# Replacements in an antibody Fv against tubulin-specific chaperone A

The target is tubulin-specific chaperone A from Mesangiospermae.

Target sequence (residues unprefixed): MATLRNLKIKMSTCKRIVKELRSYEKDVEKEAAKTADMKEKGADPYDLKQQENVLAESRMMVPDCHKRLEAALADLKATLIGEAESTIAEVEAVVKPTEE

Starting Fv (heavy chain H: and light chain L:, each numbered sequentially): VH: EVQLQQSGPELVQPGASVKISCKTSGYNFAIYSIHWVKQSHGKSLEWIGGIGLSSGLTSYKQSFKDKATLTVDKSSSTAYMELNSLTSEDSAVYYCATFGGGYWGQGTLVTVSA VL: DILLTQSPAILSVSPGERVSFSCRASQSVDDNLHWFQQRINGSPRLLIEYASDLQSGIPSRFSGSGSGTDFTLTINSVESEDIADYYCQQNDSRPYTFGSGTKLEIK

Backbone model:
């Protein structure tokens, strides 16, 4: 049914954004370690500055992805609640007698 | 459902630029990032970079940083990739896709005439 | 960069046979390894997500297994419609990478 397919799409979307977030977190860890190693070894100031920019860019991806995940989760919850309320209403219409 | 519709094929001369569009429709596109992939004839797929549709934040494979520019038009839910200074090595089919590859565009053939 | 090595380059089998596609990563990608089918003139199509998760709409004859560095895609009874190129892809860490592919031929 279209309803079940819609829920599956939203569940899959949440799972994919979680994985995307984990990928960005790994990138931050990698770039932070590289930056720390460059500082320890006394890297050229220009090269260090370029690496610090790369690290800063990687760090911005994490909170953005977190915000996207919160939105996707809220949408999934709203859809699940909406489907439950719709089904309850249909069942209640059958359970309640139609009187003259 | 999510759909990615790409612009049509391009035949261009060396040294020119081309801008490929990827129009997104369906489920709340503020949630997605769009990724671009190159497939040269007879070769495997190569990730170019990605862009968040809401934030416009970009990431690029290092080898494409000077070749490709990713942008987004939020009002039309359309992502773009511009390829500059084209050479015959840039002739390929270019795809847009969501992270993880759940949804793909149909591909855009770019042919750089010799 | 994480290198994905697919083997063999070409698989040639008869209808109904069981086939396995190998993908080996140069370092652990945990379960962040995905399998795609690409028919001639088509876009890649996601078959298996996260090493073993069969995608909606994909026939149950497809399955995936493995974790870390060694991954397998299996078709338990090949059908003629399965003629395609098959790719593995990792999105564990950037840059994201694809394997070189395995072509499946029938006969």
């Amino acid at each position: 049914m279209a309803t079940l397919r819609n829920l599956k799409i939203k569940m899959s979307t949440c799972k994919r954004i979680v994985k995307e977030l984990r990928s960005y977190e790994k990138d931050v860890e990698k770039e932070a370690a590289k930056t720390a190693d460059m500082k320890e070894k006394g890297a050229d100031p220009y090269d260090l500055k370029q690496q610090e920019n790369v690290l800063a860019e990687s760090r911005m991806m994490v909170p953005d992805c977190h915000k996207r995940l919160e939105a996707a989760l809220a949408d999934l919850k709203a859809t699940l609640i909406g489907e439950a309320e719709s089904t309850i209403a249909e069942v209640e219409a059958v359970v309640k007698p139609t009187e003259e | 459902e999510v759909q990615l519709q790409q612009s049509g094929p391009e035949l261009v001369q060396p040294g020119a630029s081309v801008k490929i569009s990827c129009k997104t429709s369906g489920y709340n596109f503020a949630i997605y990032s769009i990724h671009w992939v190159k497939q040269s004839h007879g070769k495997s797929l190569e990730w170019i970079g990605g862009i968040g549709l809401s934030s416009g934040l970009t990431s690029y494979k290092q080898s494409f940083k000077d070749k490709a520019t990713l942008t987004v038009d939020k009002s039309s839910s359309t992502a773009y990739m511009e390829l500059n200074s084209l050479t015959s090595e840039d002739s390929a089919v270019y795809y847009c896709a969501t992270f993880g590859g759940g949804y793909w565009g149909q591909g855009t053939l770019v042919t750089v005439s010799a | 960069d994480i290198l994905l090595t697919q083997s063999p380059a070409i698989l040639s089998v008869s209808p109904g046979e069981r086939v396995s596609f190998s993908c080996r990563a140069s370092q652990s990608v945990d379960d962040n390894l995905h399998w795609f089918q690409q028919r001639i003139n088509g876009s890649p199509r996601l078959l298996i997500e996260y090493a073993s998760d069969l995608q909606s709409g994909i026939p149950s004859r497809f399955s995936g297994s493995g974790s870390g560095t060694d991954f397998t895609l299996t078709i338990n009874s090949v059908e003629s419609e399965d003629i395609a190129d098959y790719y593995c892809q990792q999105n564990d860490s950037r840059p994201y990478t694809f394997g070189s592919g395995t072509k499946l031929e029938i006969k």

All structures and outcomes come from computational prediction of the interface, and none is measured in the laboratory.

## 1. Variant at H:99

With H:p.Phe99Trp, predicted affinity rises. H:Phe99, in CDR-H3, lies against Lys19 and Glu20 of the target. Tryptophan keeps both contacts and also reaches Arg16, so its larger ring probably helps by covering more of this helix. The variant becomes the parent sequence.

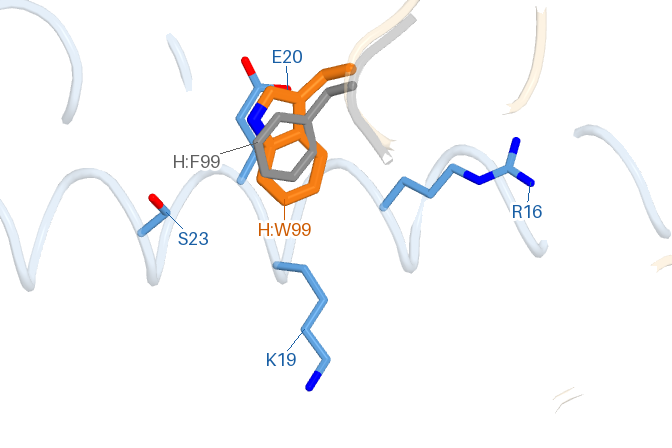
H:p.Phe99Trp, with the old side chain gray, the new one orange and target Arg16, Lys19, Glu20 and Ser23 blue. Here and below, any dashes link polar atoms that lie close in one sampled model; the text follows the consensus of the predictions, so the two can differ.

## 2. Variant at H:102, L:91 and L:96

Predicted affinity falls with H:p.Gly102Asp/L:p.Asn91Asp/L:p.Tyr96Pro. H:Asp102 forms a salt bridge with Arg16, which glycine only grazes, while L:91 remains at the fringe of Ser23. Proline removes the L:Tyr96 hydrogen bond to Ser23. The L:Asp92 backbone bond to Ser23 and the H:Glu1 salt bridge to Arg5 also disappear. These losses plausibly outweigh the new charge pair, and the parent sequence is kept.

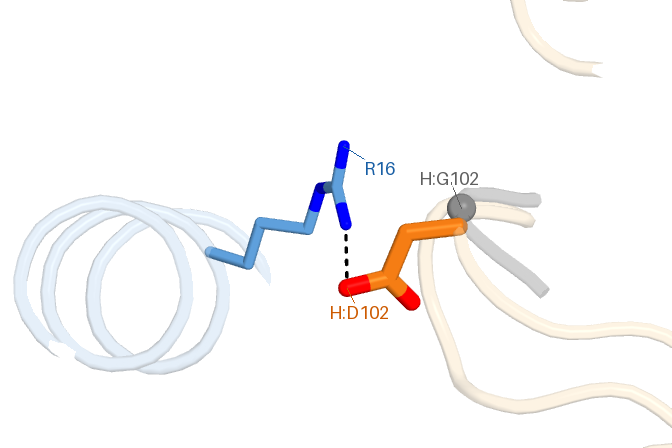
H:p.Gly102Asp beside target Arg16.

## 3. Variant at H:58 and L:92

H:p.Thr58Leu/L:p.Asp92Glu has lower predicted affinity and is set aside. H:Leu58, like the threonine before it, hardly meets the target. The longer L:Glu92 preserves the Lys26 salt bridge, but not aspartate's packing against that lysine or its backbone bond to Ser23. Although H:Trp99 gains Ser23, it leaves Arg16, and L:Asp31 and L:Asn32 release Lys19. Conserving charge does not preserve the surrounding network in this pair.

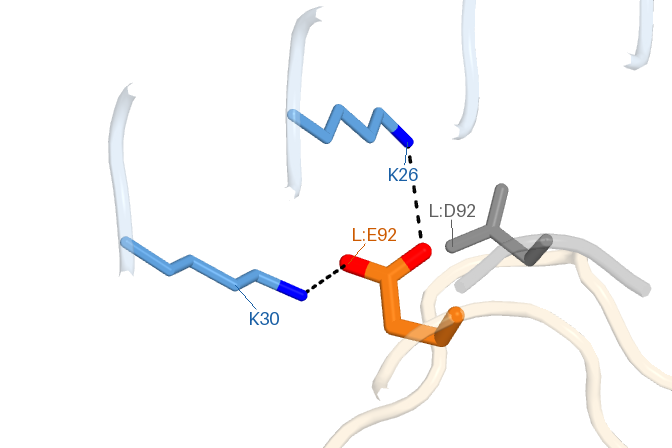
L:p.Asp92Glu with target Lys26 and Lys30.

## 4. Variant at H:33, L:31 and L:92

For H:p.Ser33Tyr/L:p.Asp31Asn/L:p.Asp92Val, predicted affinity falls sharply. In the parent sequence, H:Ser33 hydrogen-bonds to Glu20, while L:Asp31 and L:Asp92 pair with Lys19 and Lys26. None of the new residues holds a stable target contact, and the Fv shifts. Crowding by tyrosine and the removal of negative charge could both contribute. The parent sequence stands.

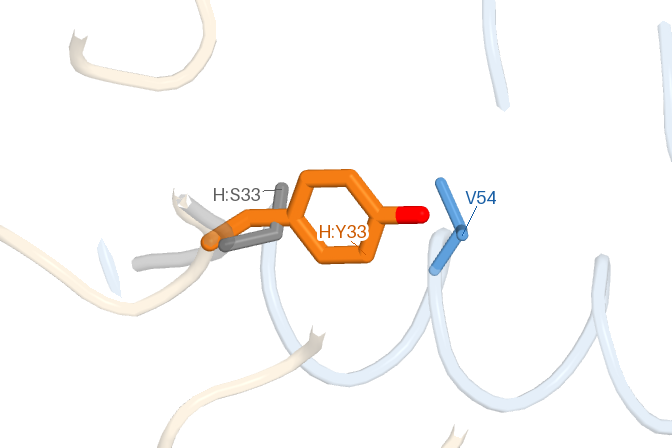
H:p.Ser33Tyr with target Val54, the old binder superposed on the new pose.

## 5. Variant at H:99, L:92 and L:94

Predicted affinity is much lower with H:p.Trp99His/L:p.Asp92Asn/L:p.Arg94His. The Fv docks differently: H:His99 bonds to Glu31, L:Asn92 brushes Lys34 and L:His94 rests on Gln50. Giving up the tryptophan packing together with the salt bridges to Lys26 and Asp27 may leave too little to hold the original arrangement. None of the replacements is retained.

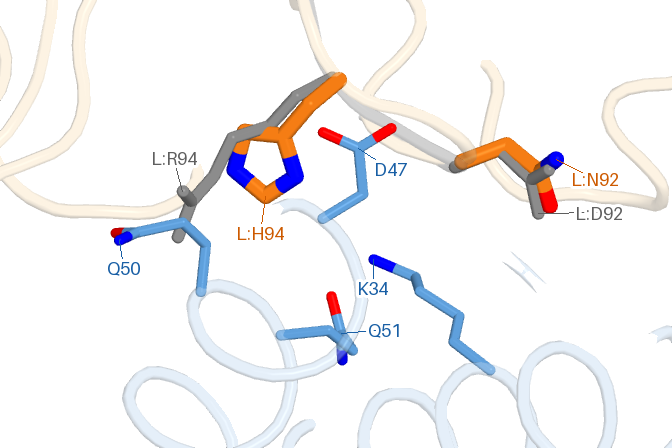
L:p.Arg94His/L:p.Asp92Asn with target Lys34, Asp47, Gln50 and Gln51, the old binder superposed on the new pose.

## 6. Variant at H:99, L:50 and L:94

H:p.Trp99Tyr/L:p.Tyr50Asp/L:p.Arg94Leu gives higher predicted affinity. H:Tyr99 still covers Arg16, Lys19 and Glu20 and adds a hydrogen bond to the Glu20 backbone. In CDR-L2, L:Asp50 makes a salt bridge to Lys19 where tyrosine offers only packing. L:Leu94 gives up arginine's salt bridge and backbone bond to Asp27, but stays against Tyr24 and Asp27 and keeps its backbone bond to Lys30.

Nearby, Ser23 gains packing from L:Tyr96 and loses its bond to the L:Asp92 backbone. The new polar contacts may drive the gain, although no single replacement can be credited. All three enter the parent sequence.

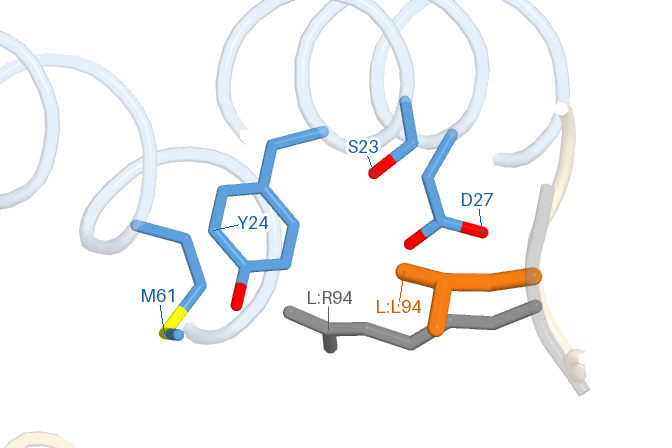
L:p.Arg94Leu among target Ser23, Tyr24, Asp27 and Met61.

## 7. Variant at H:99, L:50 and L:92

With H:p.Tyr99Ser/L:p.Asp50Trp/L:p.Asp92Leu, predicted affinity falls steeply. L:Trp50 and L:Leu92 touch Lys19 and Lys26, respectively, but cannot balance their charges. H:Ser99 trades the ring's packing for a hydrogen bond to Arg68. The Fv moves, and CDR-H1 loses hydrogen bonds to Thr13 and Glu20. Nonpolar contact seems a poor substitute for both salt bridges at once, and the parent sequence is unchanged.

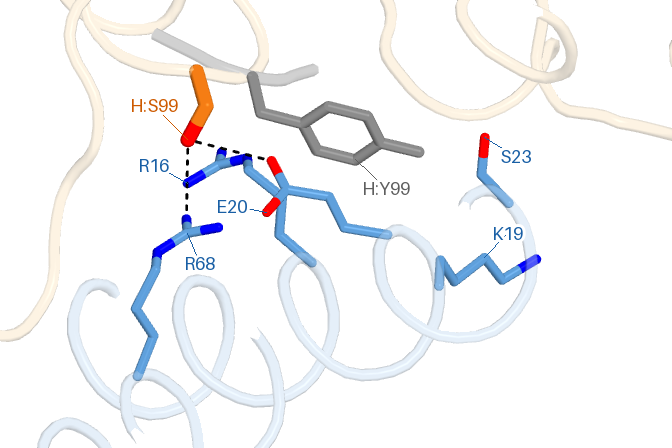
H:p.Tyr99Ser with target Arg16, Lys19, Glu20, Ser23 and Arg68.

## 8. Variant at L:30

L:p.Asp30Glu leaves predicted affinity about the same. Either acid forms a salt bridge from CDR-L1 to Lys26, suggesting that the flexible lysine accommodates the extra methylene group. The parent sequence keeps aspartate.

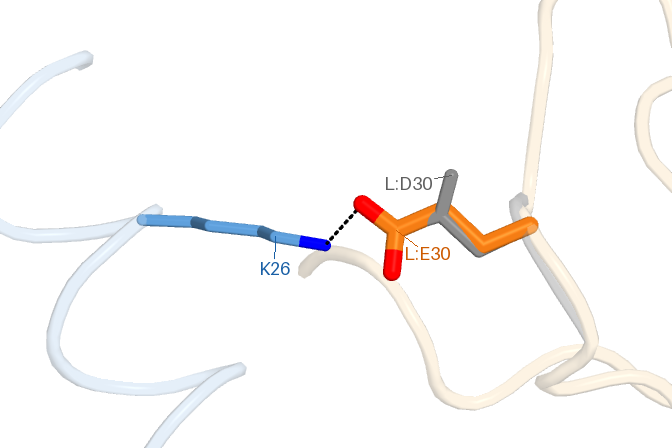
L:p.Asp30Glu beside target Lys26.

## 9. Variant at L:32 and L:49

Predicted affinity is lower for L:p.Asn32Tyr/L:p.Glu49Tyr. In the parent sequence, L:Asn32 hydrogen-bonds to Lys19 and framework residue L:Glu49 forms a salt bridge with Arg16. The variant adopts another binding mode, with L:Tyr32 against Lys26 and Lys30 and L:Tyr49 bonded to Lys19. Added bulk and the lost charge pair may both disfavor the original placement. Neither tyrosine is carried forward.

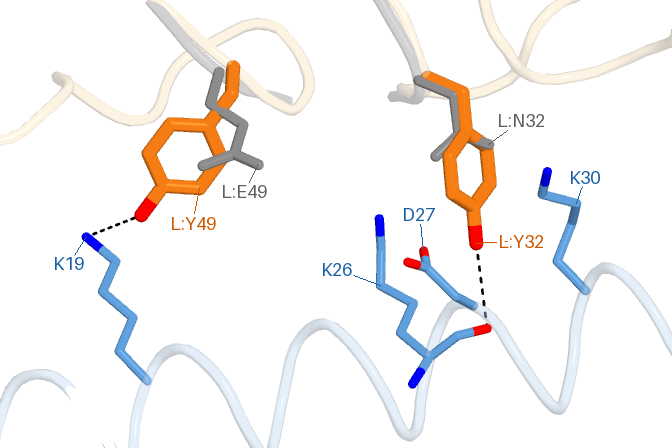
L:p.Asn32Tyr/L:p.Glu49Tyr with target Lys19, Lys26, Asp27 and Lys30, the old binder superposed on the new pose.

## 10. Variant at H:55

After H:p.Ser55Phe, predicted affinity falls. The CDR-H2 serine hydrogen-bonds to Asp64, whereas phenylalanine lies against Asp64 and Lys67. A nonpolar ring probably suits this charged patch less well because it covers the carboxylate without supplying a donor. Serine is retained.

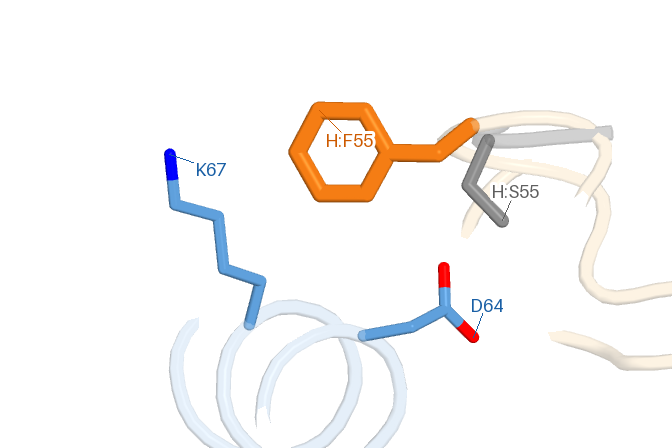
H:p.Ser55Phe beside target Asp64 and Lys67.

## 11. Variant at H:57, L:92 and L:93

Predicted affinity is essentially unchanged by H:p.Leu57Met/L:p.Asp92Gly/L:p.Ser93Gln. Of leucine's partners Met60, Met61 and Asp64, H:Met57 keeps only Met60. Lys26 loses its salt bridges to L:Asp92 and L:Asp30 but gains packing from L:Gln93. A new H:His35 hydrogen bond to Glu20 and H:Ser55 packing against Asp64 may help offset the losses. L:Asp92 thus appears dispensable in this setting. The parent sequence stays as it is.

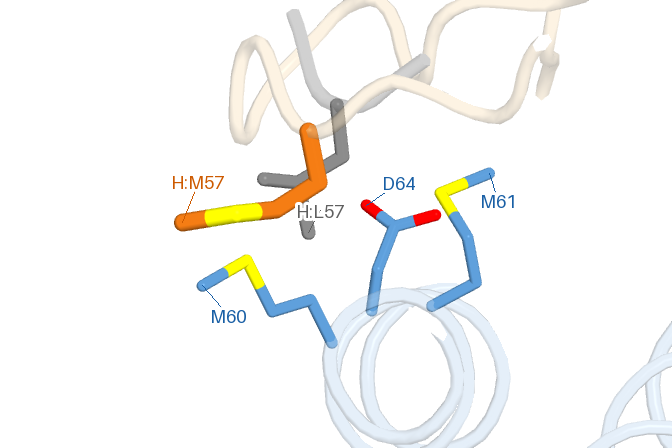
H:p.Leu57Met with target Met60, Met61 and Asp64.

## 12. Variant at H:31 and H:55

H:p.Ile31Gln/H:p.Ser55Ile has far lower predicted affinity and is discarded. H:Ile31 normally nestles against Thr13, Ala71 and Ala72, with its backbone bonded to Arg68. The variant sits differently, placing H:Gln31 on Asp64 and H:Ile55 on Ala56, Glu57 and Met60. Making a nonpolar contact residue polar while removing the serine bond to Asp64 probably mismatches both original sites.

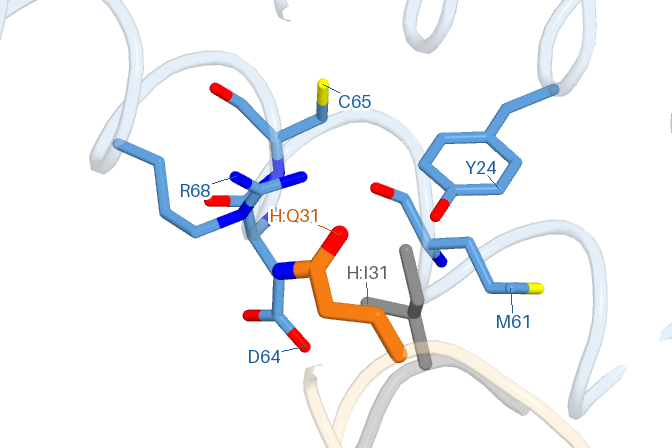
H:p.Ile31Gln with target Tyr24, Met61, Asp64, Cys65 and Arg68, the old binder superposed on the new pose.

## 13. Variant at H:99

With H:p.Tyr99Asn, predicted affinity holds roughly steady. Asparagine gives up packing against Arg16 and Lys19, but remains on Glu20 and hydrogen-bonds to it and to Arg68. H:Ser33 gains a bond to Arg68, H:His35 gains one to Glu20, and H:Ser59 meets Tyr24. A polar network can apparently stand in for the ring. The parent sequence keeps tyrosine.

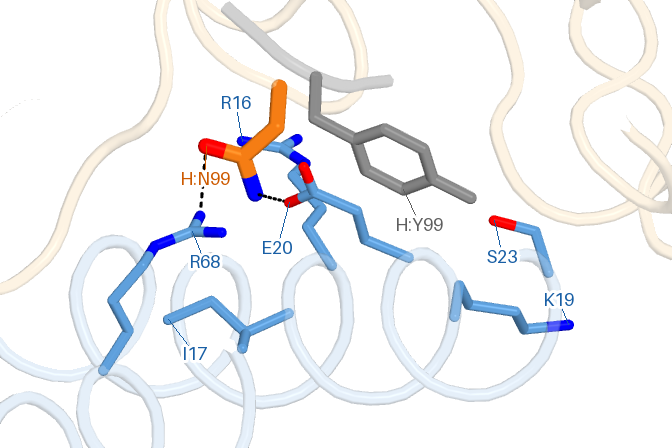
H:p.Tyr99Asn among target Arg16, Ile17, Lys19, Glu20, Ser23 and Arg68.

## 14. Variant at H:52 and L:91

Predicted affinity rises with H:p.Gly52Ser/L:p.Asn91Glu. Where glycine has no lasting contact, H:Ser52 joins H:Ser55 in hydrogen-bonding to Asp64. L:Glu91, like asparagine, only skims Ser23. The bonds from H:Tyr99 to the Glu20 backbone and from L:Asn32 to Lys19 are lost. The added hydroxyl is the more visible explanation, but a longer-range effect of the new charge cannot be excluded. Both replacements join the parent sequence.

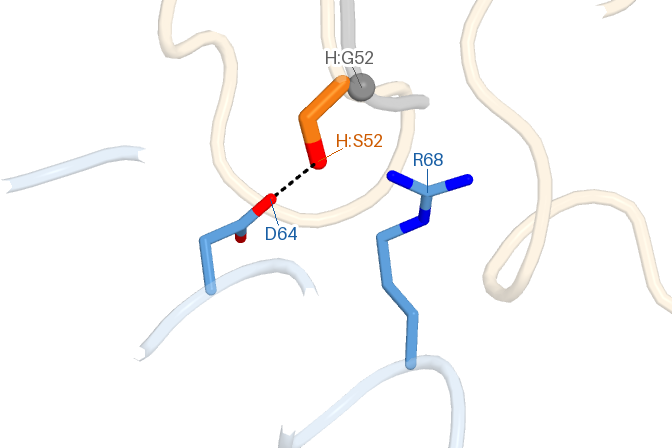
H:p.Gly52Ser with target Asp64 and Arg68.

## 15. Variant at L:31

L:p.Asp31Asn makes no clear difference to predicted affinity. The salt bridge to Lys19 becomes a hydrogen bond, which may suffice because L:Asp50 already supplies a countercharge for that lysine. Aspartate stays in the parent sequence.

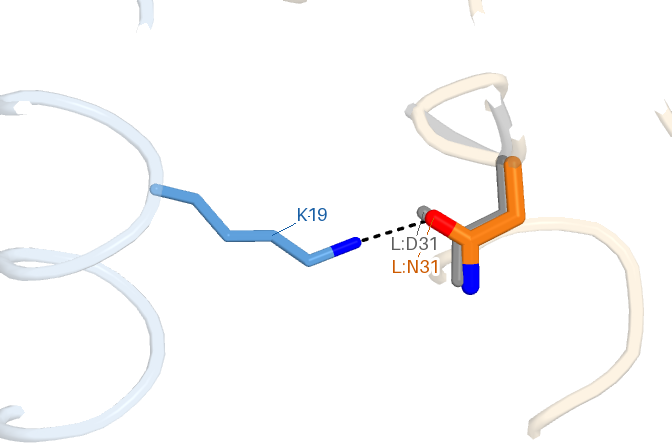
L:p.Asp31Asn beside target Lys19.

## 16. Variant at H:32, H:33 and H:99

For H:p.Tyr32Ile/H:p.Ser33Tyr/H:p.Tyr99Val, predicted affinity is much lower. H:Ile32 lacks tyrosine's packing and hydrogen bond to Thr13, H:Tyr33 exchanges the Glu20 bond for contact with Met61 and Arg68, and H:Val99 no longer reaches Lys19. H:Tyr27 also leaves Lys10, and L:Gln55 releases Arg16. Gains elsewhere, including an L:Asp50 salt bridge to Arg16, apparently cannot compensate. The variant is dropped.

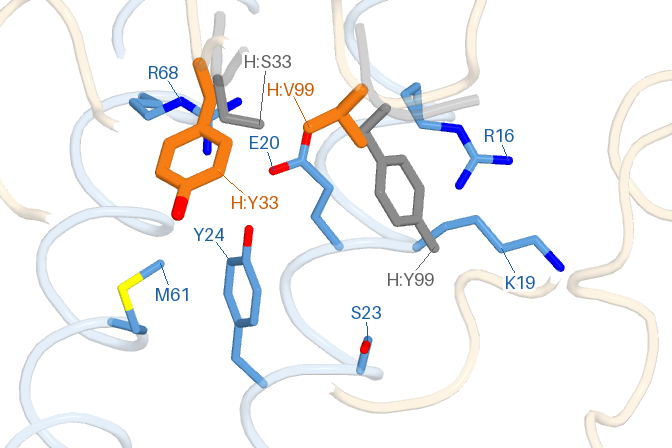
H:p.Tyr99Val/H:p.Ser33Tyr with target residues including Arg16, Lys19, Glu20, Met61 and Arg68.

## 17. Variant at H:52, H:99 and L:94

With H:p.Ser52Ala/H:p.Tyr99Phe/L:p.Leu94Arg, predicted affinity falls. Each heavy-chain replacement removes a hydroxyl, eliminating the bonds from H:Ser52 to Asp64 and from H:Tyr99 to its current partner, the Lys19 backbone. L:Arg94 restores the Asp27 salt bridge, while L:Tyr96 loses its packing against Ser23. The result suggests that the lost contacts together matter more than those regained. The parent sequence is retained.

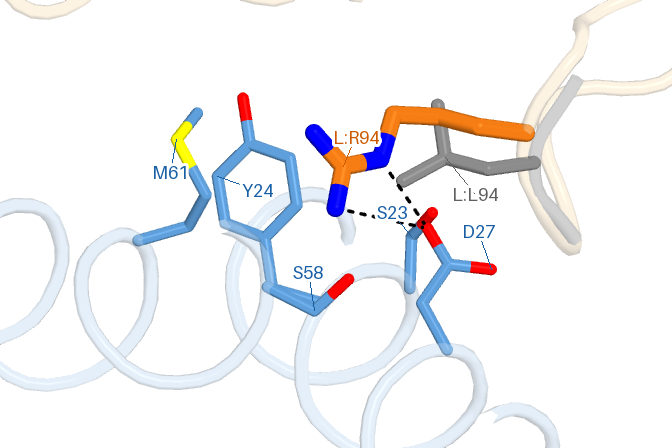
L:p.Leu94Arg among target Ser23, Tyr24, Asp27, Ser58 and Met61.

## Final design and target preferences

Variant 14 is the best overall, with a confidently modelled interface and much higher predicted affinity than the starting Fv. It carries H:p.Gly52Ser/H:p.Phe99Tyr/L:p.Tyr50Asp/L:p.Asn91Glu/L:p.Arg94Leu.

Final sequence: VH: EVQLQQSGPELVQPGASVKISCKTSGYNFAIYSIHWVKQSHGKSLEWIGGISLSSGLTSYKQSFKDKATLTVDKSSSTAYMELNSLTSEDSAVYYCATYGGGYWGQGTLVTVSA VL: DILLTQSPAILSVSPGERVSFSCRASQSVDDNLHWFQQRINGSPRLLIEDASDLQSGIPSRFSGSGSGTDFTLTINSVESEDIADYYCQQEDSLPYTFGSGTKLEIK

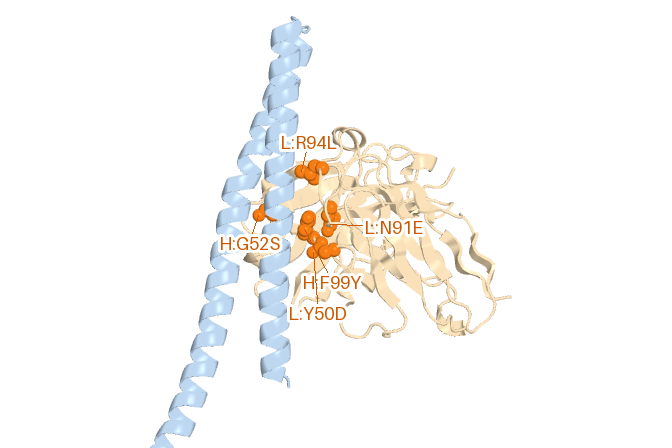
The final complex, with the target pale blue, the binder pale orange and side chains that differ from the start as orange spheres.

The predictions favor an acidic light-chain surface along the target's basic helical face: L:Glu49 at Arg16, L:Asp31 and L:Asp50 at Lys19, and L:Asp30 and L:Asp92 at Lys26. Glutamate at L:30 or asparagine at L:31 is tolerated as a single change. Nearby, L:Tyr96 bonds to Ser23, and L:Leu94 covers Tyr24 and Asp27 without needing a charge.

On the heavy chain, they favor small hydroxyl side chains facing target acids, with H:Ser33 at Glu20 and H:Ser52 and H:Ser55 at Asp64. Aliphatic H:Ile31 and H:Leu57 supply packing, while H:Tyr27 and H:Tyr32 both pack and hydrogen-bond at Asp75 and Thr13, respectively. H:99 suits a ring that spans Arg16, Lys19 and Glu20, although hydrogen-bonding asparagine does about as well as tyrosine.

The predictions disfavor phenylalanine at H:55. On the less direct evidence of combined replacements, they also argue against tyrosine at H:33, glutamine at H:31, proline at L:96 and replacing several salt-bridging light-chain residues with neutral ones at once.